# Nanobody mutations against a beta/gamma crystallin

The target is a beta/gamma crystallin from Pseudonocardiaceae, possibly a single domain of it.

Target sequence: MRKFVTAGVTAALATAGLLAGTGSASAINRVTCNEFGYTWLISPATTCWANRGSIAVTLYDVNQIQSGNNTGQVASPSGYVNFPSKFATYSFSSRRVDAITIY

Starting nanobody, numbered sequentially along the chain: EVKLVESGGGLVQPGGSLRLSCAASGSIVRVLMIGWYRQTPGKQRDLVADIPSKDYLNYGDSVKGRFTISRDNTKNTVYLQMNSLKPEDTAVYYCYGKNPYGNEYWGQGTQVTVSS

Here is the predicted structure of the unmutated complex.
Amino acid sequence: MRKFVTAGVTAALATAGLLAGTGSASAINRVTCNEFGYTWLISPATTCWANRGSIAVTLYDVNQIQSGNNTGQVASPSGYVNFPSKFATYSFSSRRVDAITIY
Amino acid sequence: EVKLVESGGGLVQPGGSLRLSCAASGSIVRVLMIGWYRQTPGKQRDLVADIPSKDYLNYGDSVKGRFTISRDNTKNTVYLQMNSLKPEDTAVYYCYGKNPYGNEYWGQGTQVTVSS
Repeated sequence: MRKFVTAGVTAALATAGLLAGTGSASAINRVTCNEFGYTWLISPATTCWANRGSIAVTLYDVNQIQSGNNTGQVASPSGYVNFPSKFATYSFSSRRVDAITIY
Repeated sequence: EVKLVESGGGLVQPGGSLRLSCAASGSIVRVLMIGWYRQTPGKQRDLVADIPSKDYLNYGDSVKGRFTISRDNTKNTVYLQMNSLKPEDTAVYYCYGKNPYGNEYWGQGTQVTVSS
């Protein structure tokens, strides 16, 4: 049975800082955008991410997440955007992303 | 732009096998998720199988165990091996692609007919 999730997700606002709090356990890293299965943060300068962990970033004008083979959350000054389902698209109003967490 | 070209359809007896091919070309084809849908007249297209990544495959319930999807990235081609074919598998089979930005692409379709 294929699970099909098209999320018209309205960004949830939360100000609690999601930081790379553990530091030592985070494997998350930026990767070349050459696999559909990576987590894609869509912007004029699209970035791709893999592996579990949290990382502090400064990514401008992000308006979509393609979750790929991961679940997680991004943090912005305006709050969090969750990507709870794999291989799903999450669209939202453009924002700066300050942290990425892959579970 | 992305182009998807199907081949391999035809007429086969029940219990027979066919192998469909979908050749993808154009920009970003390496990162394209590719799969197969099928459609009988008057019905919506139903998922047959897709391969979002090499370690993640999906199959429709009615074909699981009989059909196998695979991908050759050196040729940018996705294959659908269809074994133990039944009359109910008769349909137009469409190659389908989705890029990481959410855009969708469809091939022209190839007819598969399973007839006793």

The structures and binding changes described here are all computer predictions, not measurements.

## The CDR3 and CDR1 loops

Q: Does asparagine in place of the binder's Tyr101, in CDR3, strengthen binding to the target?

A: No, predicted binding gets weaker. In the starting design, Tyr101 rests against the target's Trp40 and Ile42. With asparagine, the binder cannot be placed reliably, perhaps because a small polar side chain covers this hydrophobic patch poorly. The starting design remains the template, meaning the best design so far, on which the next is built.

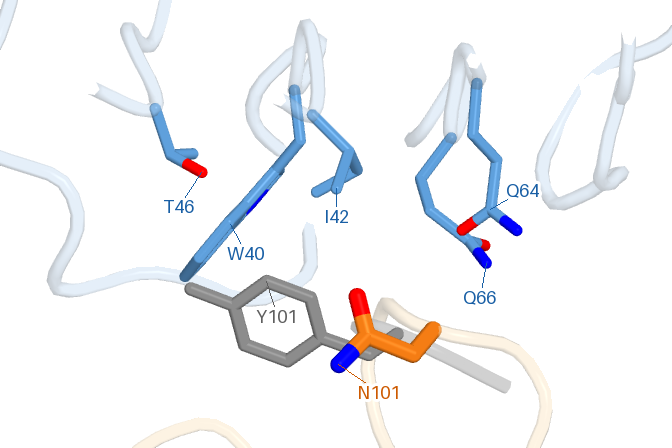
Asparagine in place of Tyr101 near the target's Trp40, Ile42 and Gln66, with the old side chain gray, the new one orange and target residues blue. Here and below, any dashes link polar atoms that lie close in one sampled model; the text follows the consensus of the predictions, so the two can differ.

Q: Is the interaction likely to be reinforced by methionine in place of the binder's Leu32, in CDR1?

A: Yes, it is predicted to be reinforced. Leu32 has no consistent contact with the target, while the longer, flexible methionine just grazes the target's Phe36. The binder's Arg30 also loses its salt bridge to the target's Glu35, so the contacts do not readily explain the gain. Met32 enters the template.

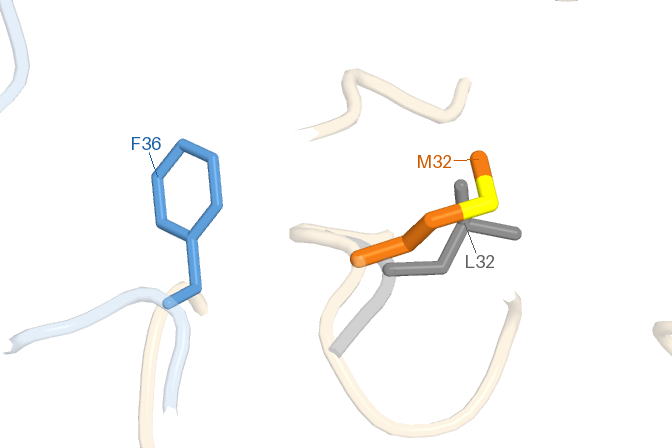
Methionine in place of Leu32, shown with the target's Phe36.

Q: How would you describe the impact of alanine in place of the binder's Val31, also in CDR1?

A: Positive, according to the prediction. Valine touches the target's Asn34 and Trp40, and alanine keeps only Asn34. However, the binder's Ile28 now reaches Asn34 and its Arg30 regains the salt bridge to Glu35, although its Lys98 loses a hydrogen bond to the target's Thr89. The smaller side chain may let CDR1 settle more comfortably. Ala31 is carried forward.

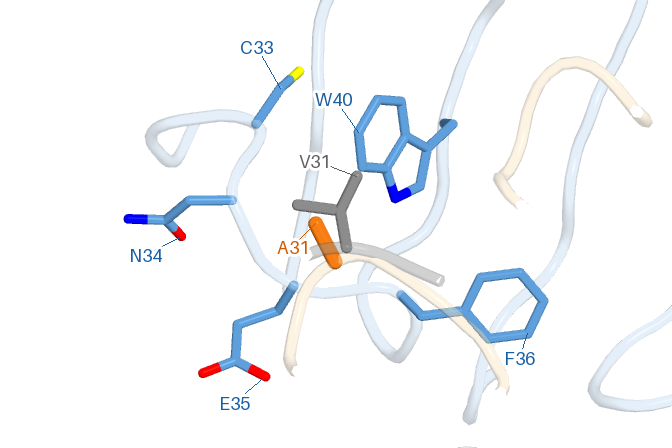
Alanine in place of Val31, beside the target's Asn34, Glu35, Phe36 and Trp40.

## Around the target's Phe87, Phe36 and Trp40

Q: Does glutamate in place of the binder's Tyr56, in CDR2, make it less effective at binding?

A: Yes, far less effective in the model. Tyr56 lies against the target's Asn69 and Phe87 and hydrogen-bonds to its Lys86. With glutamate, no dependable binding arrangement emerges. A negative charge might seem suited to a nearby lysine, but it apparently cannot replace the ring's contact with Phe87. The template keeps Tyr56.

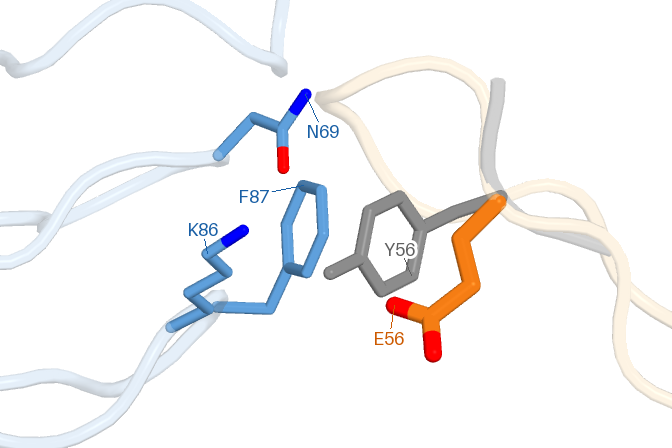
Glutamate in place of Tyr56, overlaid on the template's pose near the target's Asn69, Lys86 and Phe87.

Q: What is your best estimate for leucine in place of Met32 together with proline in place of Met33, both in the binder's CDR1?

A: Binding weakens greatly, by this estimate. In the template, Met33 leans on the target's Phe36 and Met32 brushes it, but the new design has no trustworthy placement. Leu32 was compatible with binding in the starting model, so suspicion falls on proline, which restricts the backbone and removes an amide hydrogen. Proline is not tested alone, and both methionines stay.

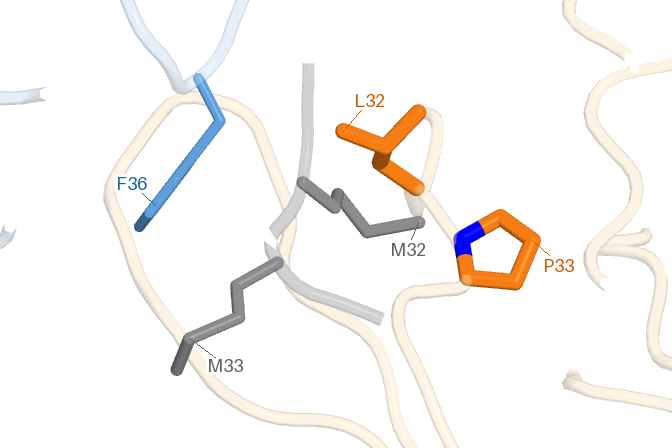
Leucine in place of Met32 and proline in place of Met33, overlaid on the template's pose with the target's Phe36.

Q: Does the binder gain strength from methionine in place of its Ala31 and isoleucine in place of its Tyr101?

A: No, binding is predicted to weaken. Met31 touches the target's Asn34 as alanine does, but the binder's Ile28 loses its contact there. Ile101 reaches the target's Ile42 without reaching Trp40. Either extra bulk in CDR1 or the missing ring could be responsible, and neither mutation is kept.

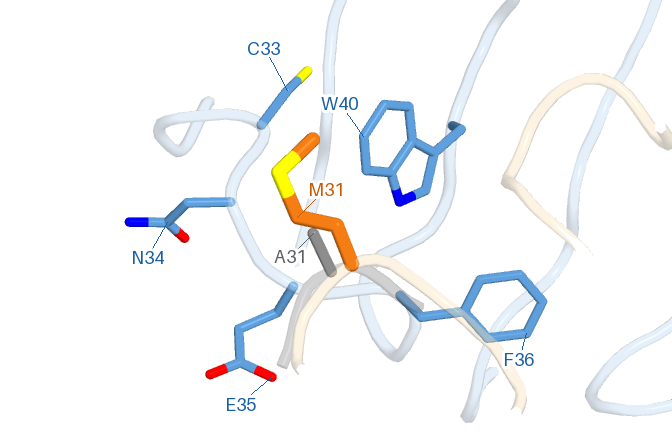
Methionine in place of Ala31, beside the target's Asn34, Glu35, Phe36 and Trp40.

Q: Is proline in place of the binder's Tyr56 likely to reinforce the interaction?

A: No, the prediction is that it is severely undermined. Tyrosine's contacts with the target's Asn69, Lys86 and Phe87 give way to an uncertain placement of the binder. Proline and glutamate have little in common, so the missing aromatic side chain is a plausible shared cause. The template is unchanged.

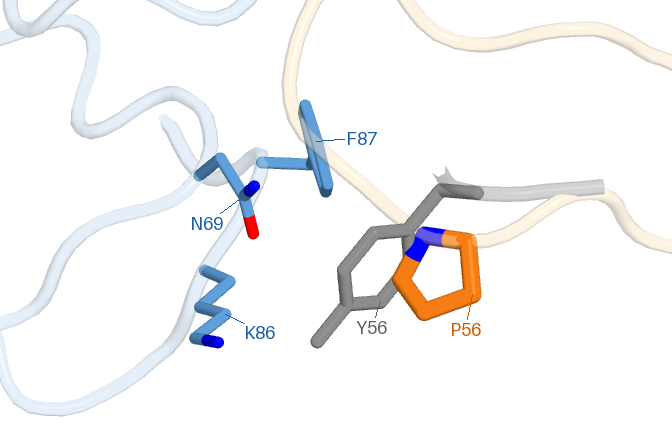
Proline in place of Tyr56, overlaid on the template's pose near the target's Asn69, Lys86 and Phe87.

Q: What impact does valine in place of the binder's Tyr101 have on binding?

A: A negative one, by the computation. Valine keeps the contact with the target's Ile42 but loses Trp40. Hydrophobic character alone seems insufficient here, and the size or flat face of a ring probably matters too. Tyr101 stays.

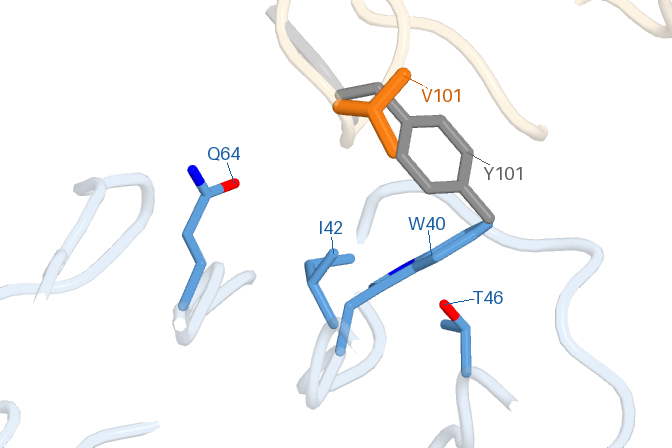
Valine in place of Tyr101, near the target's Trp40, Ile42, Thr46 and Gln64.

Q: Is the binder less effective with proline in place of its Ile28, in CDR1, and valine in place of its Pro100, in CDR3?

A: No, it is predicted to be more effective. Pro28 gives up isoleucine's contact with the target's Asn34, while Val100 sits against the target's Phe36 and Trp40 as proline does. The binder's Ala31 also loses Asn34, and its Tyr101 loses Ile42. These losses do not explain the gain, which may come from altered loop shapes and cannot be assigned to either mutation. Both join the template.

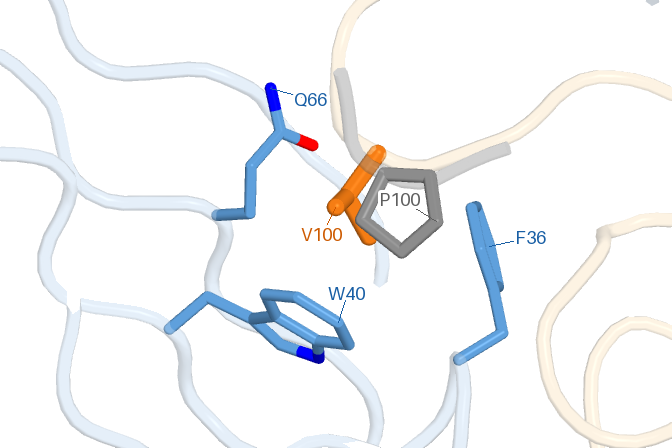
Valine in place of Pro100 near the target's Phe36, Trp40 and Gln66, with the earlier binder overlaid on the new pose.

## Position 101 and other binder sites

Q: Would you estimate that aspartate in place of Asn58, in the binder's CDR2, plus leucine in place of its Tyr101 strengthens, weakens or preserves binding?

A: The pair weakens it sharply, by this estimate. Neither residue at 58 makes a lasting target contact. Tyr101 rests on the target's Trp40 in this template, whereas leucine only skims Ile42. Losing the ring probably hurts, though the added charge may contribute indirectly. Neither mutation is adopted.

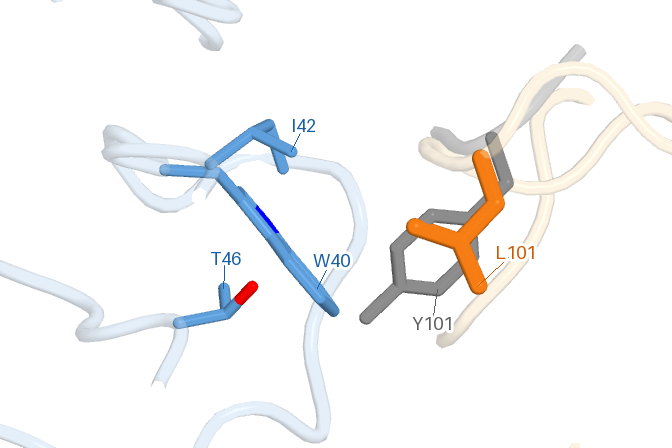
Leucine in place of Tyr101, near the target's Trp40, Ile42 and Thr46.

Q: Do glutamate in place of Tyr96 and asparagine in place of Tyr101, both in the binder's CDR3, strengthen binding?

A: No, modelled binding gets weaker. Tyr96 touches the target's Met1 and Tyr101 its Trp40, and neither polar replacement holds a contact. Asparagine at 101 already fares worse on its own, so this design says little about position 96. Both tyrosines remain.

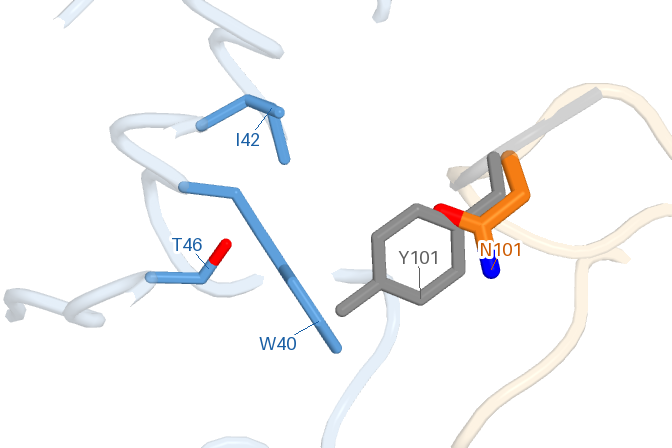
Asparagine in place of Tyr101, near the target's Trp40, Ile42 and Thr46.

## The target's Asn34 to Phe36 loop and nearby surfaces

Q: Is the interaction likely to be reinforced by glycine in place of Arg30 and valine in place of Ile34, both in the binder's CDR1?

A: Yes, the model has it reinforced. Glycine gives up arginine's salt bridge to the target's Glu35 and its hydrogen bond to the backbone of Asn34, but keeps the backbone hydrogen bond with Phe36. The binder's residue 34 makes no regular target contact before or after.

Elsewhere, the binder's Ala31 gains contact and a backbone hydrogen bond with the target's Asn34, and its Asn73 hydrogen-bonds to Glu35, while its Tyr101 leaves Trp40. Closer backbone pairing may outweigh the lost salt bridge, though neither mutation can be credited separately. Both go into the template.

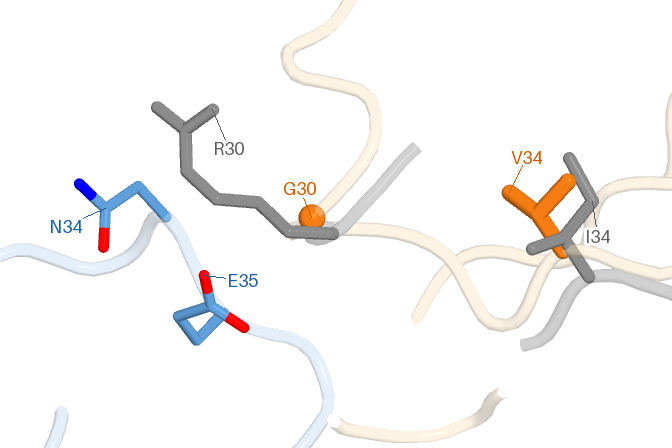
Glycine in place of Arg30 and valine in place of Ile34, shown with the target's Asn34 and Glu35.

Q: How would you describe the impact of tryptophan in place of the binder's Tyr101?

A: Negligible, according to the prediction. Tyrosine now lies against the target's Ile42, and tryptophan lies against Trp40 instead. One large aromatic side chain seems about as useful as another on this patch. With no clear gain, the template keeps tyrosine.

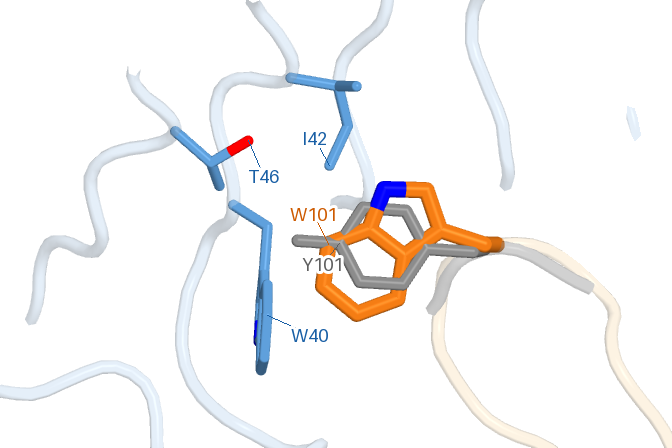
Tryptophan in place of Tyr101 near the target's Trp40, Ile42 and Thr46, with the earlier binder overlaid on the new pose.

Q: Do leucine in place of its Met33 and tryptophan in place of its Tyr101 make the binder less effective?

A: No, it is expected to be about equally effective. Leu33 maintains methionine's contact with the target's Phe36, and Trp101 again trades Ile42 for Trp40. Since tryptophan alone changes little, leucine appears to be an acceptable hydrophobic substitute at 33. The template stays as it is.

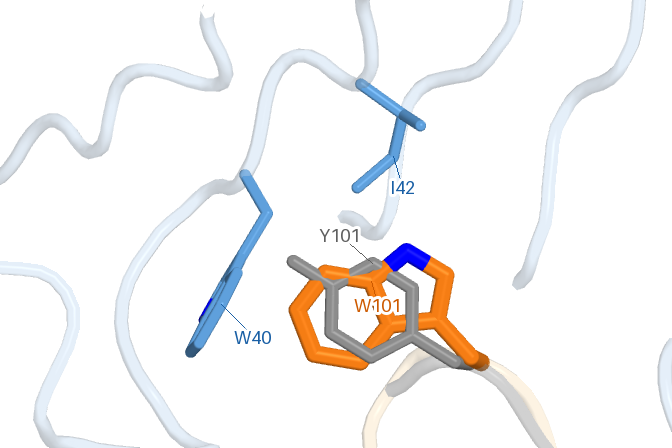
Tryptophan in place of Tyr101 near the target's Trp40 and Ile42, with the earlier binder overlaid on the new pose.

Q: What is your best estimate for lysine in place of Ser53 with glutamine in place of Tyr56, both in the binder's CDR2?

A: Binding is estimated to weaken greatly. In the template, Ser53 lightly touches the target's Gly37, Asn69 and Phe87, and Tyr56 rests on Phe87. The new design cannot be positioned with any certainty. This fits the other losses of the ring at 56, although a long, charged lysine could also crowd the site. Neither mutation is kept.

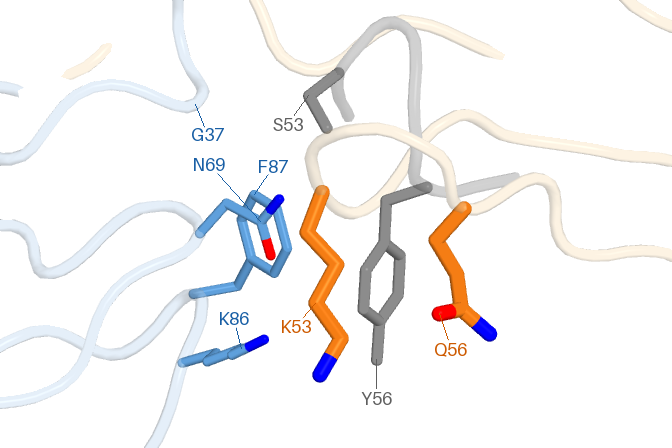
Lysine in place of Ser53 and glutamine in place of Tyr56, overlaid on the template's pose near the target's Gly37, Asn69, Lys86 and Phe87.

Q: Does binding strengthen with arginine in place of the binder's Gly30 and histidine in place of its Tyr56?

A: No, predicted binding gets weaker. His56 keeps the contact with the target's Phe87, and Arg30 touches Glu35 while retaining the backbone hydrogen bond with Phe36. However, the binder's Ala31 loses its contact and backbone bond with the target's Asn34, and its Arg71 loses a salt bridge to Glu35. Arginine may disturb the loop pairing, or the smaller, more polar ring may serve less well. The template retains Gly30 and Tyr56.

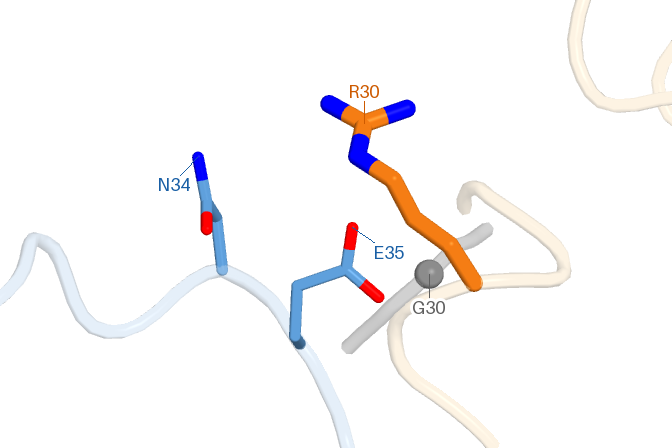
Arginine in place of Gly30, beside the target's Asn34 and Glu35.

## The whole interface

The best design overall carries Pro28, Gly30, Ala31, Met32, Val34 and Val100. It is predicted to bind far better than the starting nanobody, with moderate confidence in the modelled interface.

Final sequence: EVKLVESGGGLVQPGGSLRLSCAASGSPVGAMMVGWYRQTPGKQRDLVADIPSKDYLNYGDSVKGRFTISRDNTKNTVYLQMNSLKPEDTAVYYCYGKNVYGNEYWGQGTQVTVSS

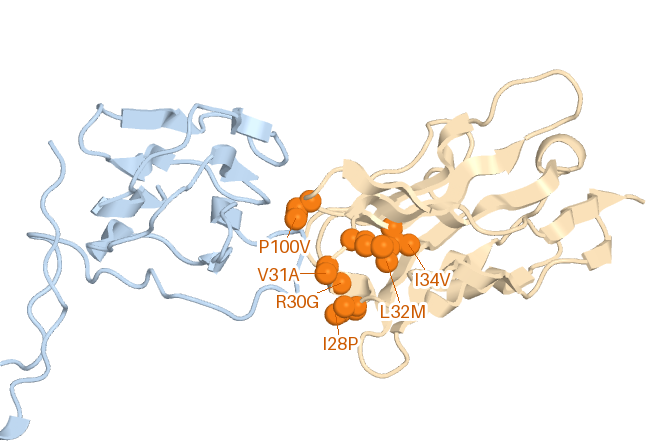
The final complex, with the target pale blue, the binder pale orange and side chains that differ from the start shown as orange spheres.

The predictions favor a binder with aromatic side chains at two sites: tyrosine at 56 against the target's Phe87, and tyrosine or tryptophan at 101 against its Trp40 and Ile42. Between them, nonpolar binder residues gather around the target's Phe36: methionine or leucine at 33, Pro52, which also touches Phe87, and Val100, which also meets Trp40 and makes a backbone hydrogen bond to Gln66.

In CDR1, the predictions favor Met32 and small residues at 30 and 31, whose backbone pairs with the target's Phe36 and Asn34. The binder's framework residues Arg71 and Asn73 supply polar partners for the target's Glu35. Pro28, Gly30, Val34 and Val100 are supported only by paired mutations.

The predictions argue against giving up the ring at binder position 56 or putting small polar or aliphatic residues at 101. Less firmly, they also discourage proline at 33 and bulky side chains at 30 and 31.